Engineer: The target is a lipoprotein SmpA/OmlA domain-containing protein from Cochleicola gelatinilyticus.

Target sequence: MFRMKKIPLIYLLFVFLSSCNTTPEDNALSTIEFDSETWKQFDGDTYPFRETMYENILYNDSIRALSKNEIISLLGQPNRTNEDFLYYLIAEKKLGFWVLHTKTLVFKFNDTQKIEWIKIHE

Starting nanobody, numbered sequentially: QVQLVQSGGGLVQAGGSLRLSCAASVRISDFLKVGWYRQAPGKQRELVADISFDGGTSYADSGKGRFTISRDNAKNTVYLQMNRLKPEDTAVYYCHAILLGRVLEDAWGQGTQVTVSS

Backbone model:
């Protein structure tokens, strides 16, 4: 009773607990899983990987420390820009040549060229 | 892993000067931005100065006109020259780098104490 039932169940729990030994908290702000070359990839119509990466940009304190020119160096040329804004197309839904929906990553800069906010516009 | 090794801190009289150094384990031409932060006891860490990959610099108001950030690519080192030091400049100073590359990485130096006596 004591040897066989406990050992297999304890072994399964230990395997689960061993899997939980992976610490998601080791994903510190100082390490970013973003890939600039993958972000920039364009297939002739879309940016196939931006939707998988934009959340790593939105909430990143190191990115929020960057100036406009540093963002352009990191992310490439924006799809649209004006004096205080950079616009990066994440995704589009089309029906033929009709654009039905867009998702855009937007950077707003203040008067000292520091990031004021980063938002998704869709 | 990028490592940043700091030197050049210490005790100095008010009105004096210090130069802080931050030596990198990788080429500093690979940096998107390098900056200096400071933290006084009981205060939040604050930006002092930074230098961008394109050579652009910015300075916090607290050190503007007294502090100069620069880099020496040949020595793989970023400097903070601090002149006309005040007791209010007493803090631990940290260098911080953000890499210019495919993967966004950042690193912090170990910190160096600067103490300005009256």
């Amino acid at each position: 009773m004591f040897r066989m039932k406990k050992i297999p169940l304890i072994y399964l729990l230990f395997v689960f607990l061993s899997s939980c030994n992976t610490t998601p908290e080791d994903n510190a702000l100082s390490t970013i899983e973003f890939d600039s070359e993958t972000w920039k990839q364009f297939d002739g119509d879309t940016y196939p990987f931006r939707e998988t990466m934009y959340e790593n940009i939105l909430y990143n304190d190191s990115i929020r420390a960057l100036s406009k020119n540093e963002i352009i160096s990191l992310l490439g040329q924006p799809n649209r820009t004006n004096e205080d804004f950079l616009y990066y197309l994440i995704a589009e839904k089309k029906l033929g040549f009709w654009v039905l929906h867009t998702k855009t990553l937007v950077f707003k800069f203040n008067d000292t060229q520091k990031i004021e906010w980063i938002k998704i516009h869709e | 892993q990028v490592q940043l090794v700091q030197s050049g801190g210490g005790l100095v009289q008010a009105g004096g000067s210090l130069r802080l150094s931050c030596a990198a384990s990788v080429r500093i031409s690979d940096f998107l931005k390098v900056g200096w932060y400071r933290q006084a006891p009981g205060k939040q860490r604050e930006l002092v100065a930074d230098i961008s990959f394109d050579g652009g610099t910015s300075y916090a108001d607290s050190g503007k006109g007294r502090f100069t950030i620069s880099r020496d690519n040949a020595k793989n080192t970023v400097y903070l020259q601090m002149n006309r030091l005040k007791p209010e400049d007493t803090a631990v100073y940290y260098c911080h780098a953000i890499l210019l590359g495919r993967v966004l990485e950042d690193a912090w130096g170990q910190g160096t104490q600067v103490t300005v006596s009256s």

Analyst: All structures and binding outcomes here are computational estimates, and none has been measured.

Engineer: Would the nanobody swaps p.Ile28Val and p.Ser58Tyr together be expected to raise or lower binding relative to the start?

Analyst: Raise it, most likely, making this the incumbent. In CDR2, Ser58 only grazes target Lys114, whereas the larger tyrosine ring lies against both Thr112 and Lys114. Binder Asp54 also gains a hydrogen bond to target Asn69. CDR1 position 28 has no steady contact either way. Tyrosine is the plausible contributor, but the swaps are not separated.

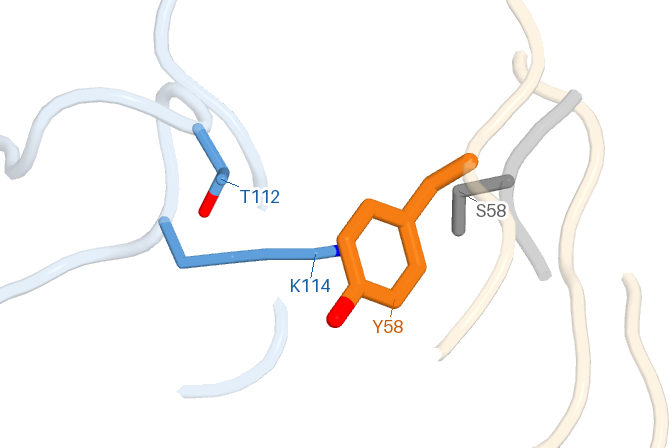
The p.Ser58Tyr swap beside target Thr112 and Lys114, with the old side chain gray, the new one orange and target residues blue. Each close-up shows one of several predicted models, with close polar atoms joined by dashes; the text counts only contacts that most of the models share.

Engineer: How does p.Lys33Thr, in CDR1, compare with the incumbent in affinity?

Analyst: It is predicted to fall short. Lys33 rests against target Leu66 and Glu70 and forms a salt bridge with that glutamate. Threonine offers Glu70 only a hydrogen bond, and the pose shifts. Lysine's reach and charge seem worth keeping, despite the like charge of target Lys114 nearby.

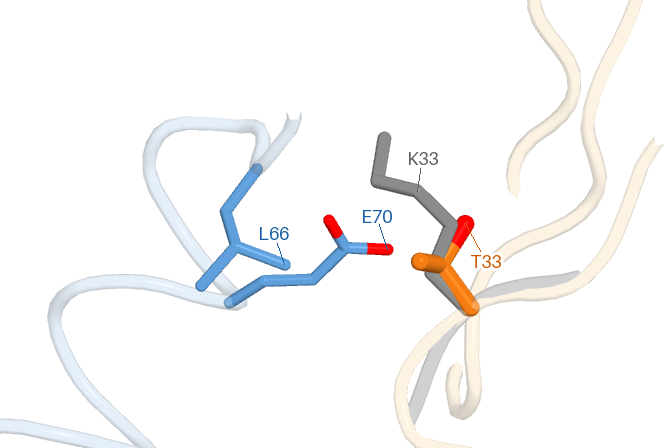
The p.Lys33Thr swap with target Leu66 and Glu70, the old binder laid onto the new pose.

Engineer: Might p.Asp54Tyr, in CDR2, be expected to bind more poorly?

Analyst: Yes, far poorer binding is expected. Asp54 hydrogen-bonds to Asn69 on a target helix. The tyrosine variant has no reliable pose, so its contacts cannot be read. A bulky ring may fit badly where a short polar group serves.

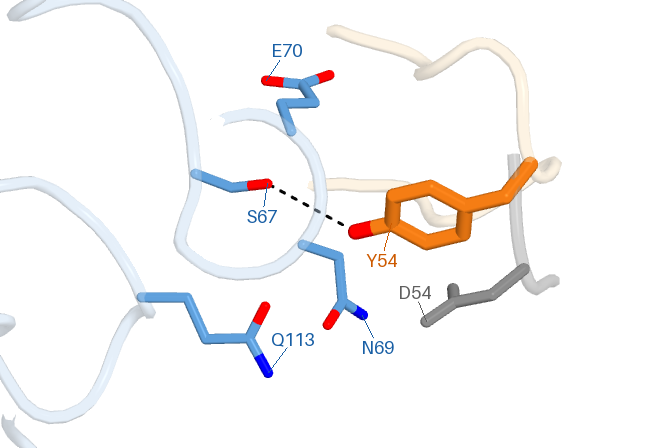
The p.Asp54Tyr swap with target Ser67, Asn69, Glu70 and Gln113.

Engineer: Would p.Leu100Gly, in CDR3, raise or lower predicted binding?

Analyst: Raise it, most likely, and it becomes the incumbent. Leu100 touches target Ser36 and Leu74, while glycine makes no lasting contact. However, the binder's Gly101 backbone now hydrogen-bonds to Ser36, and its Leu104 settles against Leu74. Removing the side chain may free the loop to sit better.

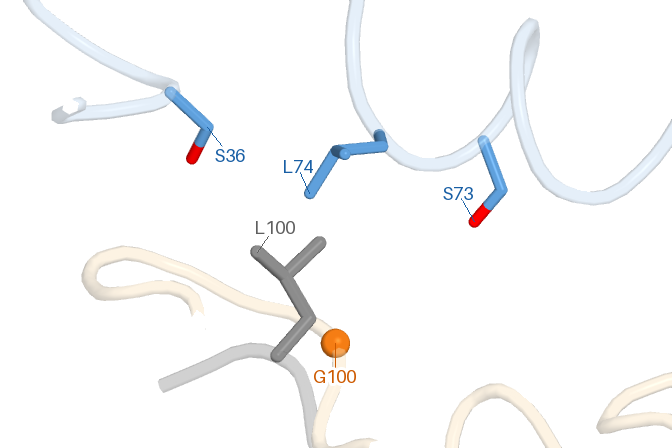
The p.Leu100Gly swap with target Ser36, Ser73 and Leu74.

Engineer: How does the neighboring swap, p.Leu99Lys, compare with the incumbent?

Analyst: It is predicted to outperform it and is carried forward. Neither leucine nor lysine steadily touches the target. Elsewhere, binder Lys33 meets target Ala65, Tyr58 rests on Thr112, and Asp106 hydrogen-bonds to Ser62. Any effect appears indirect, since contacts at position 99 do not explain it.

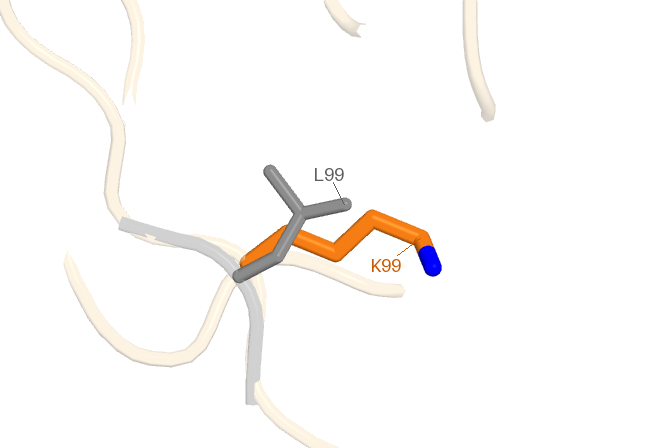
The p.Leu99Lys swap, with no target residue close enough to draw.

Engineer: Might p.Arg102Tyr, also in CDR3, bind more poorly?

Analyst: Yes, poorer binding is expected. Arg102 forms a salt bridge with target Asp35, lies against Asp35 and Glu37, and makes backbone hydrogen bonds with Ser36. Tyrosine keeps only the Glu37 packing, and binder Lys33 leaves Ala65. In this pose, the ring apparently fails to make up for the polar contacts lost on an acidic stretch.

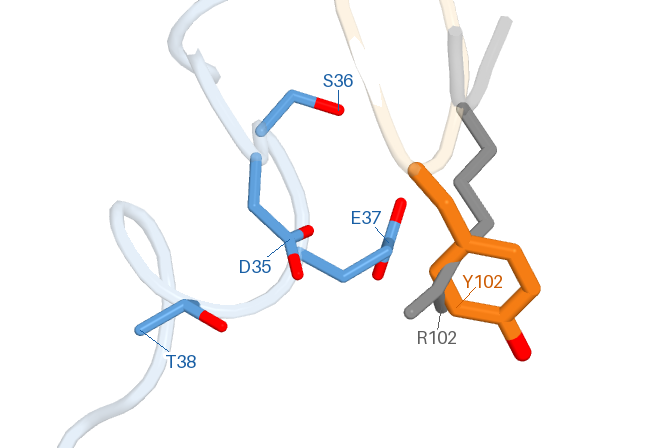
The p.Arg102Tyr swap with target Asp35, Ser36, Glu37 and Thr38.

Engineer: Would p.Arg102Tyr combined with p.Phe31Leu and p.Asp106Ser raise or lower predicted binding?

Analyst: Raise it, most likely, so all three enter the incumbent. The pose shifts. Tyr102 still lacks the Asp35 salt bridge, but now pairs its backbone with target Ser36 and Glu37 while resting on Glu37. In CDR3, Asp106 touches and hydrogen-bonds to target Ser62; serine keeps that bond and adds one to Glu33, perhaps because an uncharged group suits an acidic neighbor. CDR1 position 31 stays out of steady contact.

Binder Gly101 loses its bond to Ser36, but framework residues Gln1 and Val2 engage the target loop at Leu29 and Ser30. Since tyrosine alone fares worse, the gain depends on one or both companion swaps.

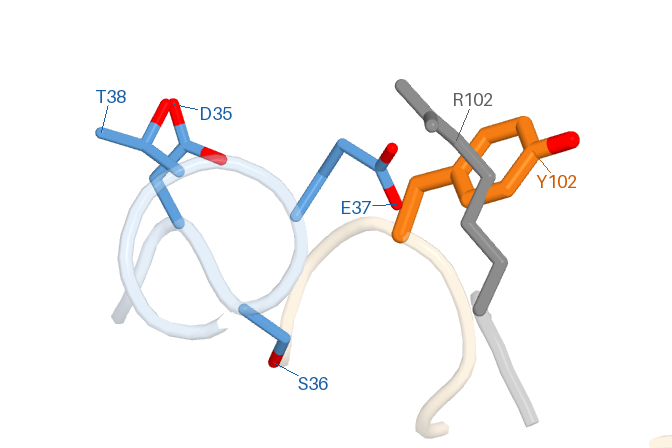
The p.Arg102Tyr swap in the combined variant, with target Asp35, Ser36, Glu37 and Thr38.

Engineer: How does p.Leu32Ser, in CDR1, compare with the incumbent in affinity?

Analyst: It is predicted to fall far short. Leu32 nestles against target Leu66 and Glu70, and with serine no dependable pose emerges. A small polar side chain probably cannot cover the nonpolar surface that leucine buries.

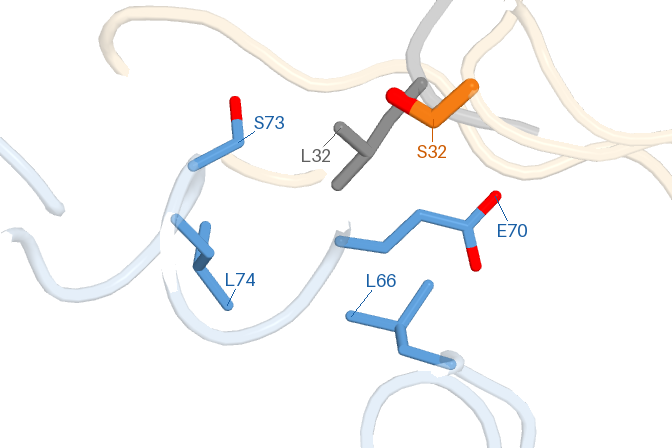
The p.Leu32Ser swap with target Leu66, Glu70, Ser73 and Leu74.

Engineer: Might p.Glu105Ile, in CDR3, be expected to bind more poorly?

Analyst: Yes, it should bind less well. Glu105 hydrogen-bonds to target Ser30 and lies along Thr31 and Ile32. Isoleucine touches Ser30 and Ile32, but its side chain cannot hydrogen-bond. Binder Gln1 also loses its hold on Leu29 and Ser30, and framework Arg45 loses a salt bridge to target Asp26. The glutamate may help steady this whole target loop.

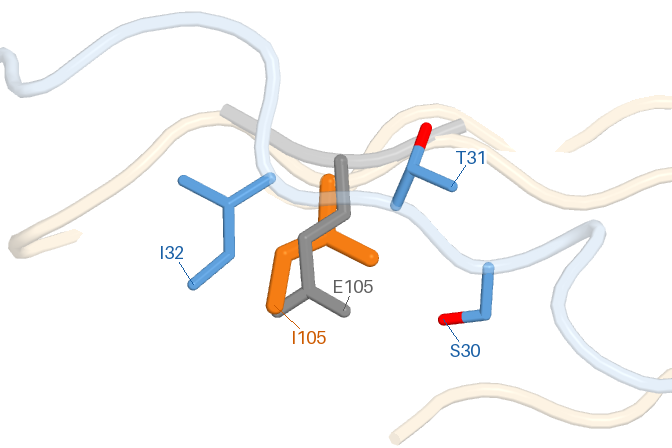
The p.Glu105Ile swap with target Ser30, Thr31 and Ile32.

Engineer: Would p.Leu104Phe, next door, raise or lower predicted binding?

Analyst: Lower it, most likely by a wide margin. Leu104 pairs its backbone with the target strand at Glu33 and Phe34, and fits against those residues, Ile63 and Leu74. Phenylalanine loses the backbone pairing and the Leu74 contact, while binder Gln1 and Val2 let go of the target loop. The larger ring probably keeps the backbone from lining up, so being hydrophobic is not enough.

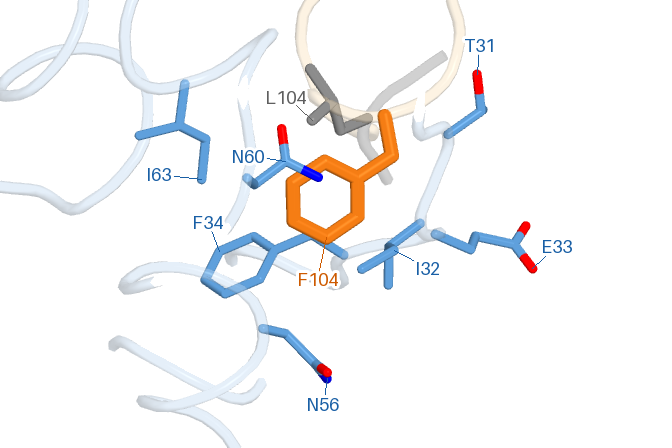
The p.Leu104Phe swap with target Thr31 through Phe34, Asn56, Asn60 and Ile63, the old binder laid onto the new pose.

Engineer: How do p.Asp50Tyr and p.Asp54Ile, together in CDR2, compare with the incumbent?

Analyst: They are predicted to fall well below it. Asp50 forms a salt bridge with target Lys114, and Asp54 hydrogen-bonds to Asn69. The swaps remove both carboxylates, and the variant has no trustworthy pose. Neither can be blamed alone, though the result echoes the earlier round with tyrosine at 54.

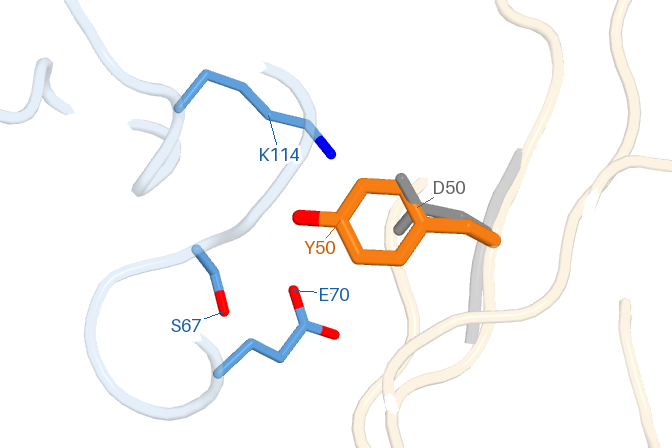
The p.Asp50Tyr swap with target Ser67, Glu70 and Lys114, the variant laid onto the earlier design's pose.

Engineer: Might p.Lys33Arg with p.Tyr58Asn bind more poorly?

Analyst: Yes, much poorer binding is expected. Arginine keeps the salt bridge to target Glu70 and hydrogen-bonds to the Ala65 backbone, but gives up lysine's packing against Ala65 and Leu66. Asparagine only brushes Lys114, where tyrosine covers it and Thr112. The binder's Asp50 and Arg45 salt bridges also disappear. Keeping the charge at 33 does not preserve the fit, though either swap could be responsible.

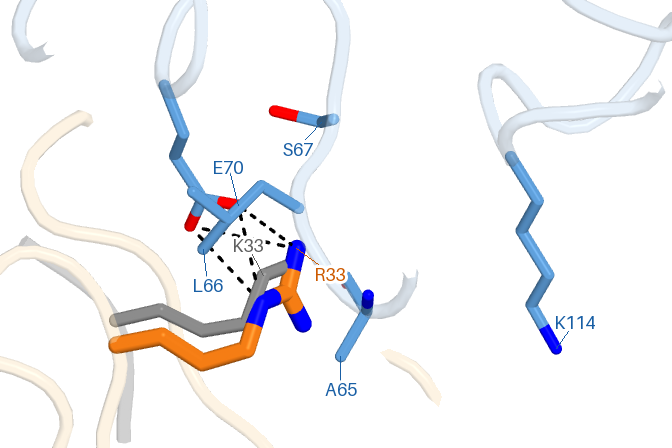
The p.Lys33Arg swap with target Ala65, Leu66, Ser67, Glu70 and Lys114.

Engineer: Would p.Phe53Asn, in CDR2, be expected to raise or lower binding?

Analyst: Lower it, most likely sharply. Phe53 lies across Asn69, Glu70 and Ser73 on the target helix, while asparagine scarcely reaches Glu70. Binder Ser106 gains contacts with target Thr31 and Glu33, but Gln1 and Arg45 lose theirs. Even a polar helix face seems to benefit from a broad ring.

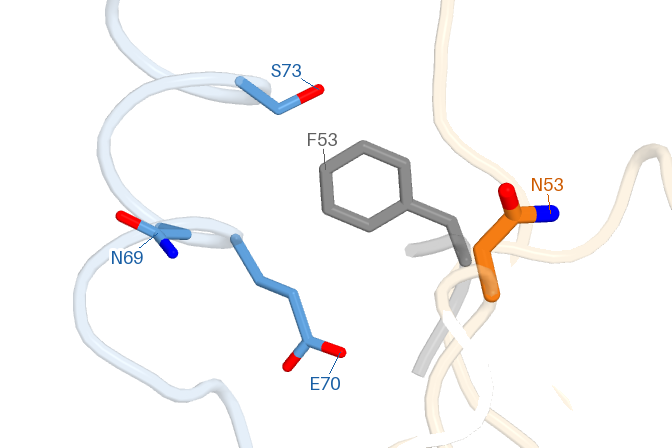
The p.Phe53Asn swap with target Asn69, Glu70 and Ser73.

Engineer: How does p.Tyr102Asn with p.Val103Asp, both in CDR3, compare with the incumbent?

Analyst: It is predicted to trail far behind. Asn102 still touches target Glu37 but lacks Tyr102's backbone bonds to Ser36 and Glu37. Val103 rests on target Ile32, whereas aspartate finds no steady partner. The pose shifts, and binder Gln1 and Val2 disengage. A negative charge plausibly suits neither Ile32 nor the acidic residues nearby, but the two effects are entangled.

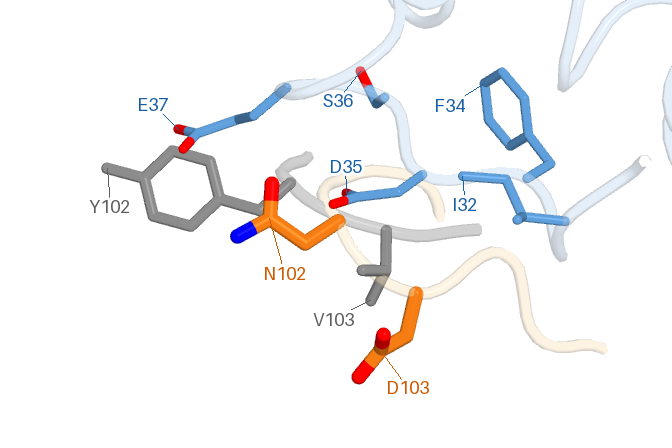
The p.Tyr102Asn and p.Val103Asp swaps with target Ile32, Phe34, Asp35, Ser36 and Glu37.

Engineer: Might p.Val103Ile be expected to bind more poorly?

Analyst: Yes, weaker binding is predicted. Both side chains sit against target Ile32, so the local contacts explain little. Binder Gln1 loses its hydrogen bond to Ser30, and Arg45 its salt bridge to Asp26. The extra bulk may nudge that target loop.

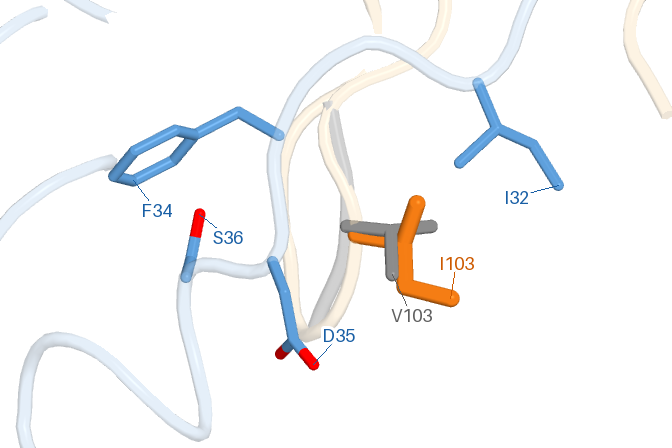
The p.Val103Ile swap with target Ile32, Phe34, Asp35 and Ser36.

Engineer: Would p.Leu32Thr with p.Tyr58Ser raise or lower predicted binding?

Analyst: Lower it, most likely by a lot. Threonine keeps Leu32's contact with target Glu70 but loses Leu66. Serine gives up Tyr58's contact with Thr112 and only skims Lys114. Binder Asp54 also loses its bond to Asn69, and Gln1 and Arg45 lose their polar links. Both swaps shrink the covered surface, and their shares cannot be separated.

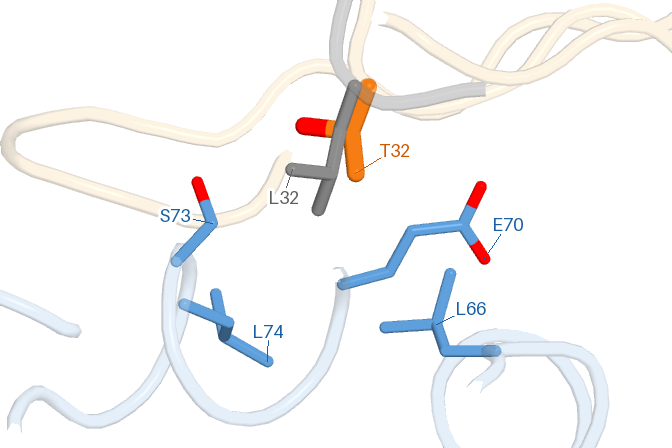
The p.Leu32Thr swap with target Leu66, Glu70, Ser73 and Leu74.

Engineer: Which design comes out best overall?

Analyst: The incumbent from round seven, carrying p.Ile28Val, p.Phe31Leu, p.Ser58Tyr, p.Leu99Lys, p.Leu100Gly, p.Arg102Tyr and p.Asp106Ser. It is predicted to bind far better than the start, with a confidently modelled interface.

Final sequence: QVQLVQSGGGLVQAGGSLRLSCAASVRVSDLLKVGWYRQAPGKQRELVADISFDGGTYYADSGKGRFTISRDNAKNTVYLQMNRLKPEDTAVYYCHAIKGGYVLESAWGQGTQVTVSS

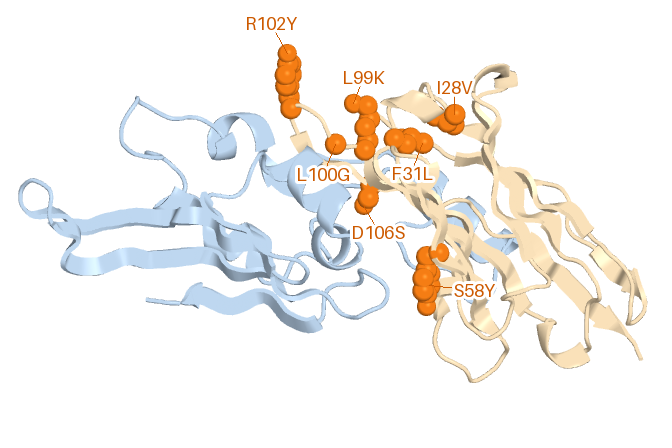
The whole final complex, with the target pale blue, the binder pale orange and side chains that differ from the start as orange spheres.

Engineer: What does this target want from a binder?

Analyst: Around target Leu66 through Ser73, the predictions favor a nonpolar leucine at binder position 32, lysine at 33 to pair with Glu70, a broad phenylalanine ring at 53 and a short, polar aspartate at 54. Near target Lys114, they favor Asp50 for charge and Tyr58 for coverage, though both are changed only alongside other swaps.

Along target Ser30 through Glu37, they favor a CDR3 that can pair backbone to backbone, with a compact Val103, a closely fitting Leu104, a hydrogen-bonding Glu105 and glycine at 100. Lys99 helps without steady contact, and Tyr102 is favored only in company with Leu31 and Ser106. Framework contacts with target Asp26 through Ser30 extend the interface and often slip in poorer variants.

The predictions argue against shrinking 32 or 53 to small polar residues, removing the charge at 33, replacing the CDR2 aspartates with bulky hydrophobic residues, and enlarging 103 or 104.